The target is a lipoyl-binding domain-containing protein from Actinopolyspora.

Target sequence: MTELLYCAEHPDRAPGNTRAVLVRWLATEGSLVRAGQPLAEVRRGRRHEHVRALATGTLHQQVRVGEPLFPGFPVGLIE

Starting nanobody, numbered sequentially along the chain: QVQLAESGGGLVQAGGSLRLSCAASGRTSSILIVGWFRQAPGKERDFVAGISLISGTLYYADSVKGRFTITRDNYKNTLYLQMDSLKPEDTAVYYCKGYLRGGGSGVPDNVWGQGTLVTVSS

Folding the sequences together gives this model.
Amino acid sequence: MTELLYCAEHPDRAPGNTRAVLVRWLATEGSLVRAGQPLAEVRRGRRHEHVRALATGTLHQQVRVGEPLFPGFPVGLIE
Amino acid sequence: QVQLAESGGGLVQAGGSLRLSCAASGRTSSILIVGWFRQAPGKERDFVAGISLISGTLYYADSVKGRFTITRDNYKNTLYLQMDSLKPEDTAVYYCKGYLRGGGSGVPDNVWGQGTLVTVSS
Repeated sequence: MTELLYCAEHPDRAPGNTRAVLVRWLATEGSLVRAGQPLAEVRRGRRHEHVRALATGTLHQQVRVGEPLFPGFPVGLIE
Repeated sequence: QVQLAESGGGLVQAGGSLRLSCAASGRTSSILIVGWFRQAPGKERDFVAGISLISGTLYYADSVKGRFTITRDNYKNTLYLQMDSLKPEDTAVYYCKGYLRGGGSGVPDNVWGQGTLVTVSS
């Protein structure tokens, strides 16, 4: 079991007021995903970032499109 | 259907303790992760603490580490947030959120509780 965490690609110390938001999932709920595969597109201010799989397995999505992401808390699971 | 109900909020002096409960009902076996969030007056909802019910991994926001502890009672389908060494800045409405296994719909499913107010006076 591997949790998917959002980590900002450019951790500018200024963006404490800029919340990351899920733009879309690139892999569907319940699909098989592979390590390194981009799974979700995230927007933080003007930045577009990706969440990538850390393991191969079945994706369980845990954030809906338009919802905020919280660094250090999972956005999904890979089983 | 899954329903979450928070309880245990109240008024407490700084340095005091409270224990919040998040009771789950319905199809509770579908819950994969539970998180606690809080919303202070005039602010956006923010992460506090959470647990993966699959791996047992615990997550804490830096502002609460060492003061807040998650425990669970699988017999009662209830998650607890023990809050010690409370500070006035912990004043907020506290919510639990359940992150559910997606059904046959292919989309993520999640559910919020109604919230419980915690007020910490100096």

All structures and effects on binding described here are computational predictions, not measurements.

## Variant 1: CDR2 and CDR3

Model output for I54->V/S55->Y/N110->F is impaired binding. In the starting design, CDR2 residues I54 and S55 respectively pack against target M1 and hydrogen-bond to target E3, while N110 in CDR3 has a backbone hydrogen bond with target R64. The variant cannot be placed reliably on the target, so its contacts offer no explanation. The starting design remains the reference.

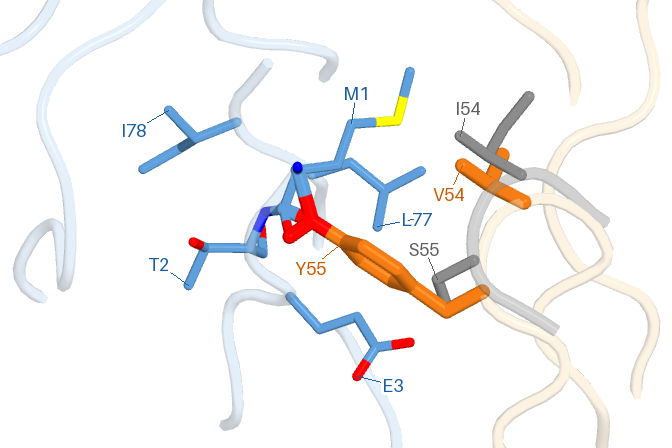
S55->Y and I54->V near target M1, T2, E3, L77 and I78, with old side chains gray, new ones orange and target residues blue. Each close-up shows one of several predicted models, with close polar atoms joined by dashes; only those that persist from model to model count as bonds in the text.

## Variant 2: position 107

Swapping in V107->G is predicted to make a much stronger binder. This CDR3 valine only grazes target E29 and Q61, whereas glycine forms a backbone hydrogen bond with target R64. Nearby, binder G103 also bonds to R64, and binder G104 pairs backbone to backbone with target Q61. Removing the branched side chain probably lets the loop settle against the target, outweighing losses such as the salt bridge from binder R101 to target E79. This variant becomes the reference.

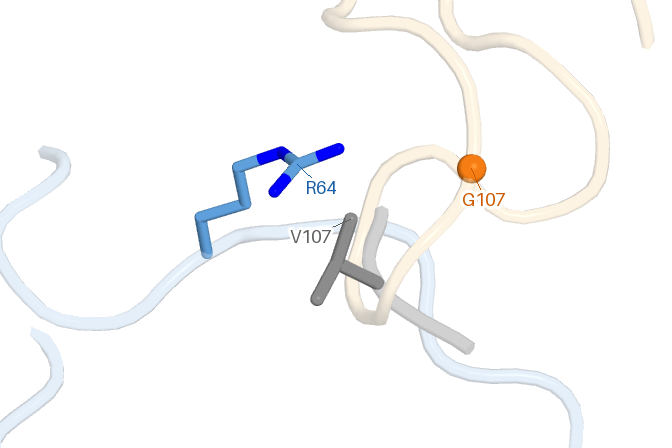
V107->G beside target R64, with the old binder laid onto the new pose.

## Variant 3: position 99

The computed verdict on Y99->N is greatly reduced binding. The CDR3 tyrosine packs against target Q62 and F73, while asparagine offers only a hydrogen bond to the Q62 backbone. Binder Y59 also loses F73, and binder K97 loses its salt bridge to target E67. In this setting, the polar contact apparently cannot replace the aromatic packing.

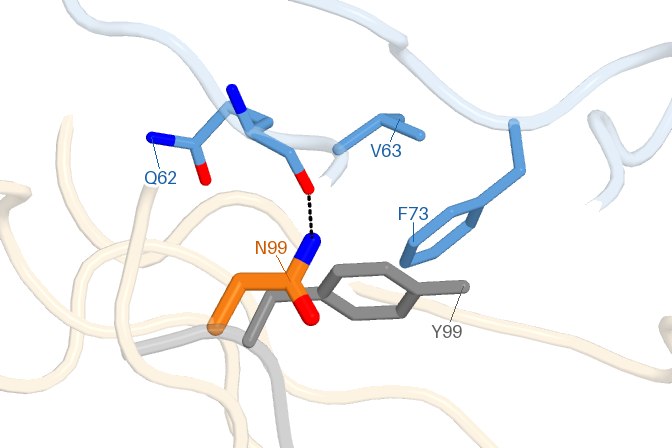
Y99->N with target Q62, V63 and F73.

## Variant 4: positions 52, 99 and 106

After S52->N/Y99->N/G106->L, the binder shows a predicted gain in affinity over the reference. The pose shifts. In CDR3, L106 packs against target V65 and pairs with its backbone, where glycine only brushed target R64. Binder N99 gives up the tyrosine's packing but now makes an additional hydrogen bond to target Q62 besides the backbone one. In CDR2, N52 lacks the serine's hydrogen bond to target E3, which binder T57 engages instead.

Since Y99->N alone is unfavorable, its effect seems to depend on the accompanying mutations. All three are carried forward with G107 as the new reference.

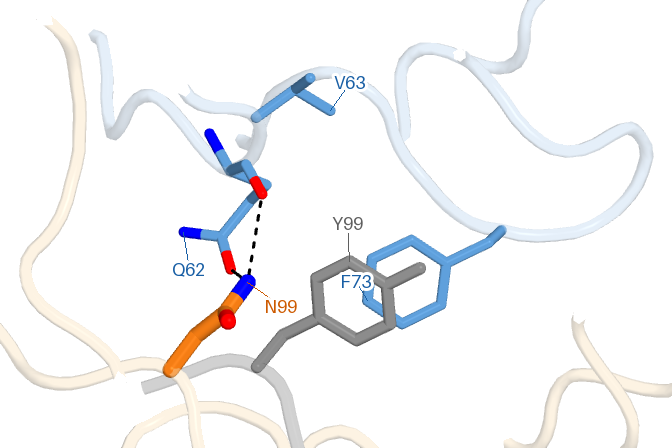
Y99->N, as part of the triple mutation, with target Q62, V63 and F73.

## Variant 5: three CDR3 positions

Predicted binding after R101->L/G103->S/N110->Q is much weaker. Binder positions 101 and 103 have no persistent target contact before or after. The longer Q110 packs against target E67, which N110 hardly reaches. The contacts do not explain the drop, and no single mutation can be blamed from this variant alone.

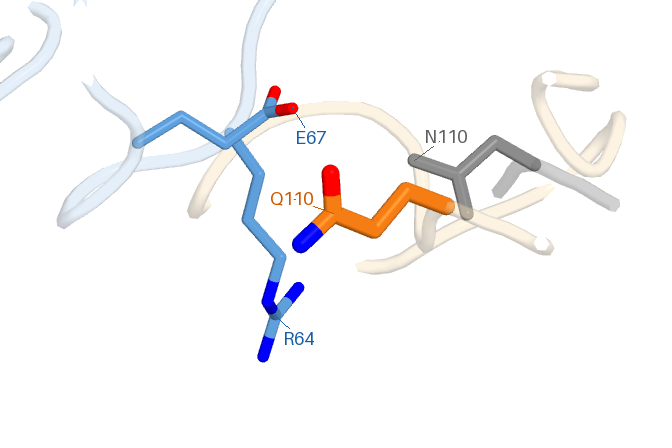
N110->Q near target R64 and E67.

## Variant 6: positions 55, 103 and 110

Computed affinity following S55->H/G103->S/N110->Q turns out lower. In CDR2, H55 packs against target M1, where serine skimmed target E3. Binder S103 just reaches target E29, and binder Q110 packs against target R64 and hydrogen-bonds to target E67. These additions bring no net benefit, possibly because binder T57 stops packing against E3.

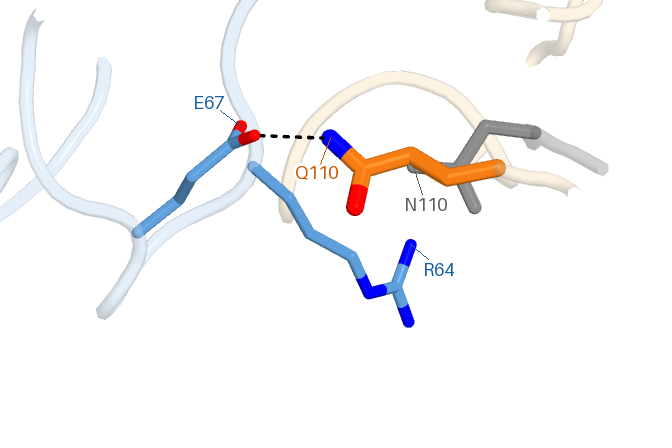
N110->Q, here in a different combination, near target R64 and E67.

## Variant 7: position 103

Model output for G103->S is essentially unaltered binding. The CDR3 glycine makes no lasting contact, and serine only grazes target E29. Binder G107 gains backbone hydrogen bonds with target Q61 and R64, while the salt bridge from binder K97 to target E67 and some packing are lost. The changes may cancel out, and the reference keeps G103.

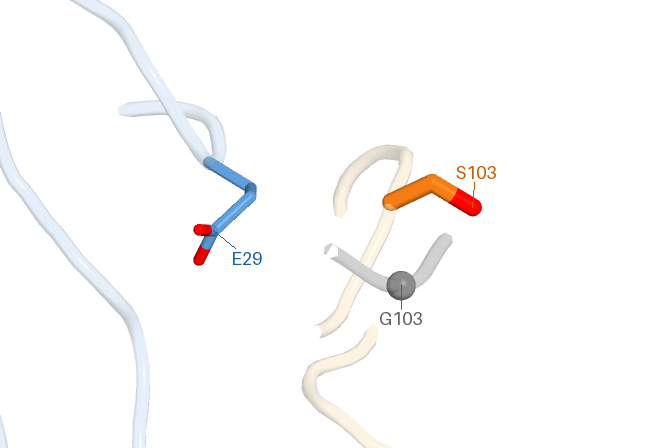
G103->S near target E29.

## Variant 8: position 101

Swapping in R101->L is expected to leave a weaker binder. The CDR3 arginine has no stable target contact in the reference, and leucine merely brushes target H60, so direct contacts do not account for the loss. The positive charge may help at a distance, given acidic target residues such as E29 and E79, or arginine may better suit an exposed loop position.

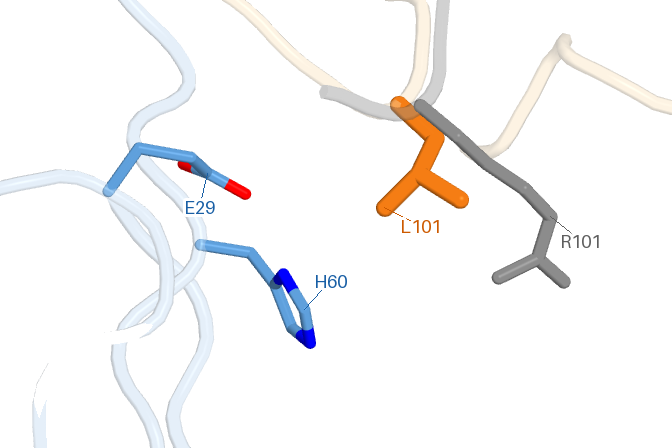
R101->L near target E29 and H60.

## Variant 9: position 32

The modelled verdict on L32->F is reduced binding. In CDR1, leucine packs against L77 on a target strand, while phenylalanine lies against target H60 instead. Both side chains are hydrophobic, so the result suggests that shape and contact with L77 matter more than bulk.

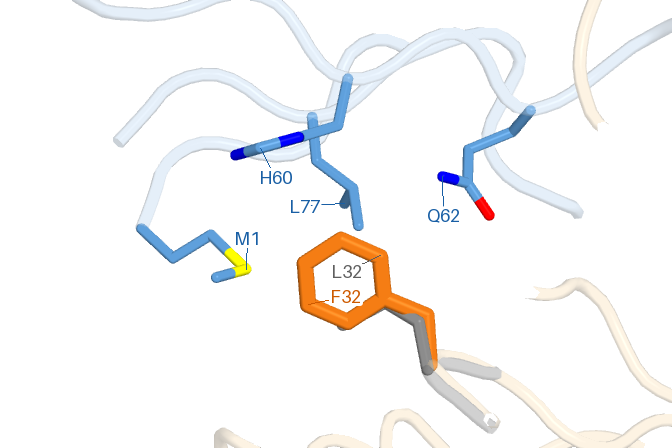
L32->F among target M1, H60, Q62 and L77.

## Variant 10: positions 55, 101 and 103

After S55->H/R101->L/G103->S, the binder shows a large predicted loss in affinity relative to the reference. Binder H55 again reaches target M1, and neither CDR3 mutation provides a steady contact. Binder L32 and I33 both come off target L77, and binder T57 loses its hydrogen bond to target E3. The drop exceeds that for R101->L alone, perhaps because the combination loosens both CDR1 and CDR2.

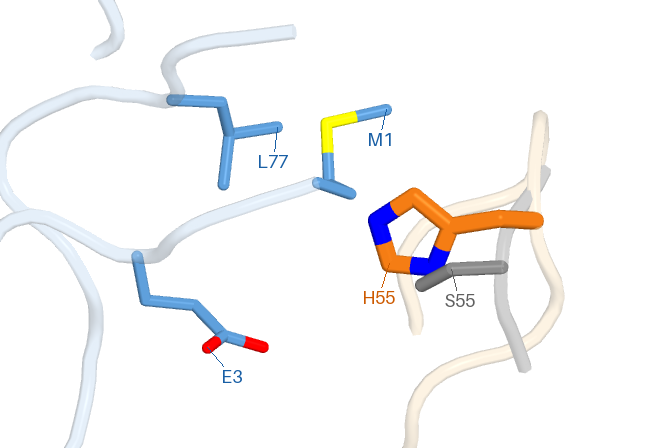
S55->H near target M1, E3 and L77.

## Variant 11: position 32

Modelled binding after L32->S is far weaker. Serine in CDR1 hydrogen-bonds to target Q62 but gives up the leucine's packing against target L77. As with phenylalanine, a different contact does not compensate. The larger penalty here plausibly comes from removing the hydrophobic side chain altogether.

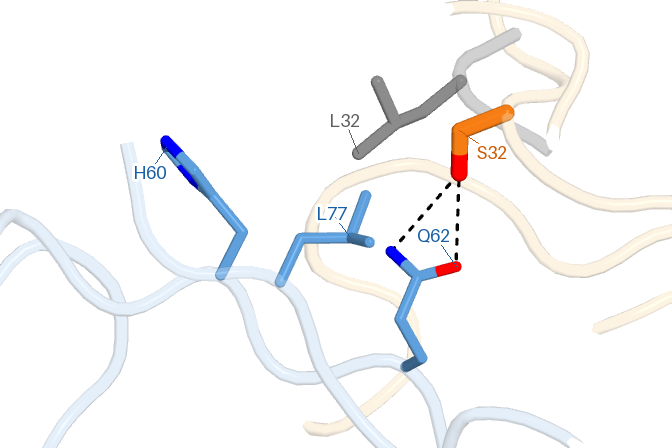
L32->S with target H60, Q62 and L77.

## Variant 12: position 59

Predicted affinity following Y59->P turns out much lower. This CDR2 tyrosine hydrogen-bonds to target E3 and packs against both E3 and target P74. Proline reaches only target G72, and binder L32 also loses target L77. Losing the ring and its hydroxyl is the likely cause, although proline may also distort the binder's backbone.

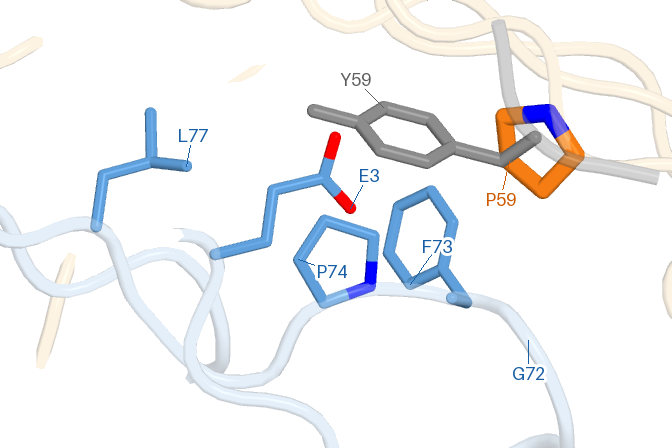
Y59->P with target E3, G72, F73, P74 and L77.

## Variant 13: positions 99, 106 and 110

Model output for N99->Y/L106->G/N110->T is severely impaired binding. In CDR3, Y99 recovers its packing against target Q62 and F73 at the expense of the asparagine's hydrogen bonds. Binder G106 loses target V65, and binder T110, like N110, makes only glancing contact. Binder T57 also leaves target E3. Restoring two earlier residues does not help in this background, though their effects cannot be separated from that of T110.

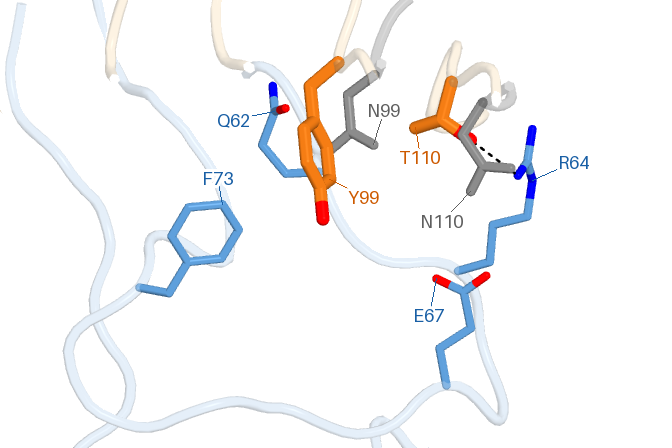
N99->Y and N110->T with target Q62, R64, E67 and F73.

## Variant 14: position 106

Swapping in L106->S is predicted to weaken the binder. The CDR3 leucine both packs against target V65 and pairs with its backbone, whereas serine does neither and only skims target R64. Binder N99 loses its bond to the target Q62 backbone, and binder K97 its salt bridge to target E67. Leucine may therefore help hold the surrounding loop in place.

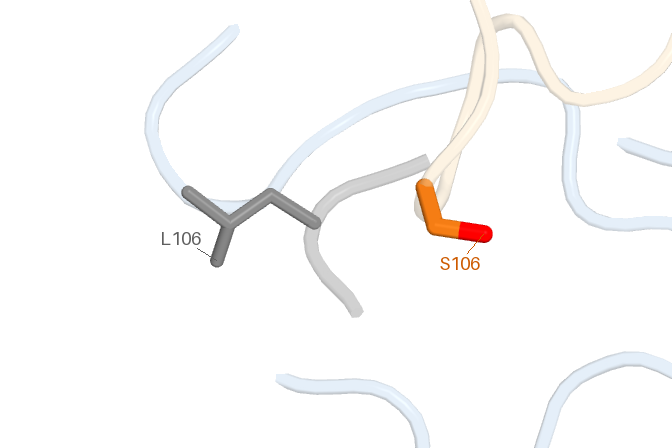
L106->S, with the old binder laid onto the new pose and no target residue close enough to be drawn.

## Variant 15: position 32

The predicted verdict on L32->I is reduced binding. Isoleucine is the same size as leucine but branches closer to the backbone, and it packs against target Q62 instead of L77. The change reaches beyond CDR1, as binder L106 loses its backbone pairing with target V65. All three replacements at position 32 give up L77, which points to a specific fit for leucine.

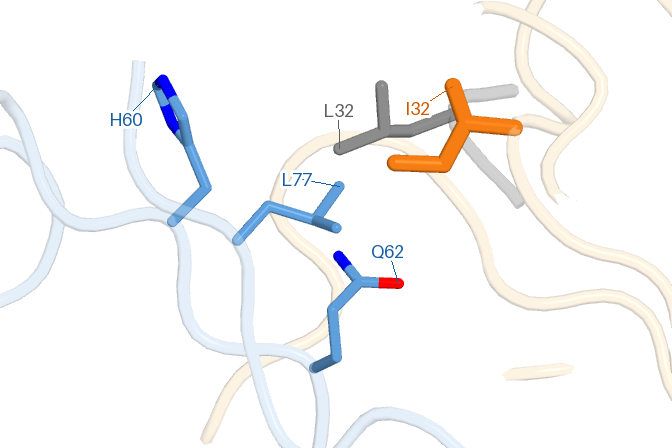
L32->I with target H60, Q62 and L77.

## Variant 16: position 106

After L106->G, the binder shows a computed loss in affinity against the reference. Glycine keeps the CDR3 backbone pairing with target V65 but has no side chain to pack against it, and the salt bridge from binder K97 to target E67 again disappears. Together with the serine result, this suggests that the leucine side chain contributes beyond the backbone bond.

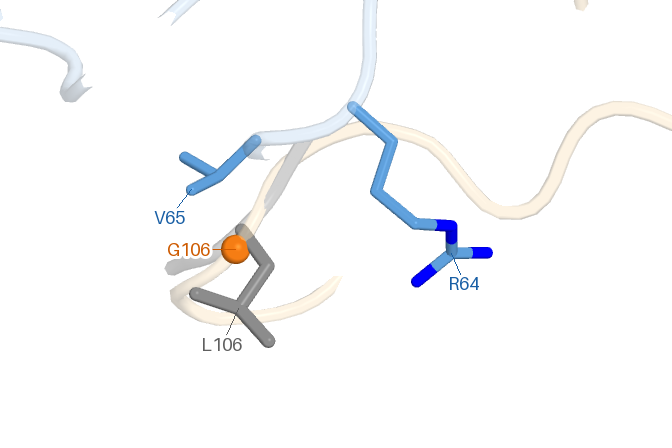
L106->G beside target R64 and V65.

## Variant 17: all three CDRs

Expected binding after I33->H/S55->K/N99->S is much weaker. The pose shifts. In CDR1, I33 packs against target Q62, F73 and L77, whereas H33 keeps only F73 of these and turns toward target Y6, G72 and P74. In CDR2, K55 forms a salt bridge with target E3, but binder T57 loses that residue. In CDR3, S99 hydrogen-bonds to target Q62 and packs against F73 and P74, without the bond to the Q62 backbone. The new contacts apparently do not repay those displaced, and no mutation's share is isolated.

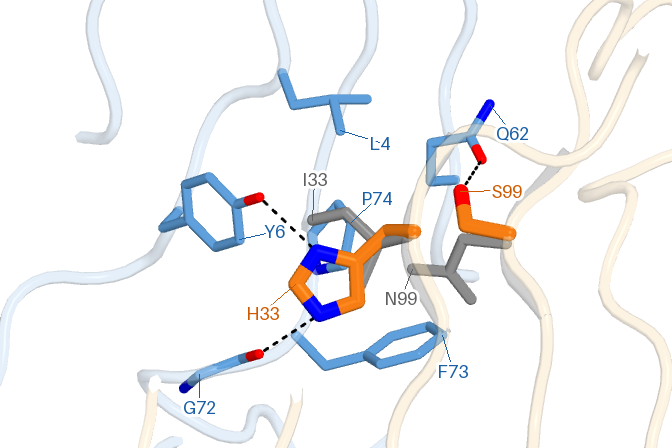
I33->H and N99->S with target L4, Y6, Q62, G72, F73 and P74, the old binder laid onto the new pose.

## What this target asks of a binder

The best design overall is variant 4, carrying S52->N/Y99->N/G106->L/V107->G. It is predicted to bind far better than the starting nanobody, with moderate confidence in the modelled interface.

Final sequence: QVQLAESGGGLVQAGGSLRLSCAASGRTSSILIVGWFRQAPGKERDFVAGINLISGTLYYADSVKGRFTITRDNYKNTLYLQMDSLKPEDTAVYYCKGNLRGGGSLGPDNVWGQGTLVTVSS

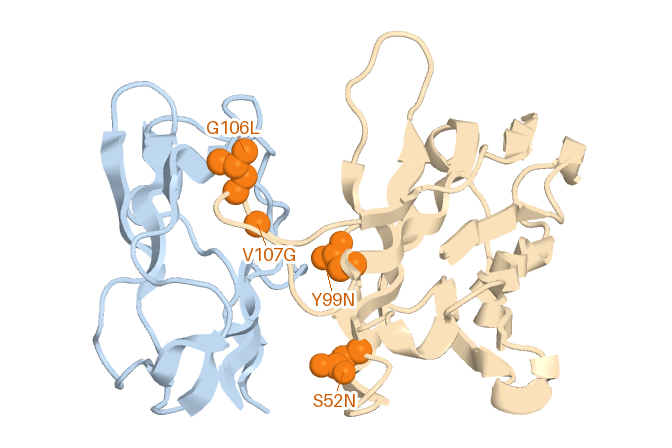
The final complex, with the target pale blue, the binder pale orange and side chains that differ from the start as orange spheres.

The predictions favor a CDR3 that lies closely along target Q61 to V65, with glycine at binder position 107, leucine at 106 against target V65, and P108 spanning the segment. Binder N99 hydrogen-bonds to target Q62, but is favorable only in the design that also carries N52 and L106. Binder R101 is worth keeping despite its lack of steady contact.

In CDR1, the models favor leucine at 32 against target L77, with I33 alongside. In CDR2, T57 and Y59 supply hydroxyl-bearing side chains to target E3, and the tyrosine ring also covers target P74. The framework contributes too, although it is never varied. Binder F37 and F47 cover the target loop from F70 to F73, and acidic binder E44 and D46 pair with target R19. In CDR3, K97 similarly pairs with target E67.

The predictions argue against phenylalanine, isoleucine or serine at binder position 32, proline at 59, leucine at 101, and glycine or serine at 106. No combination that changes binder S55 or N110 improves predicted binding, even when it adds a hydrogen bond or salt bridge.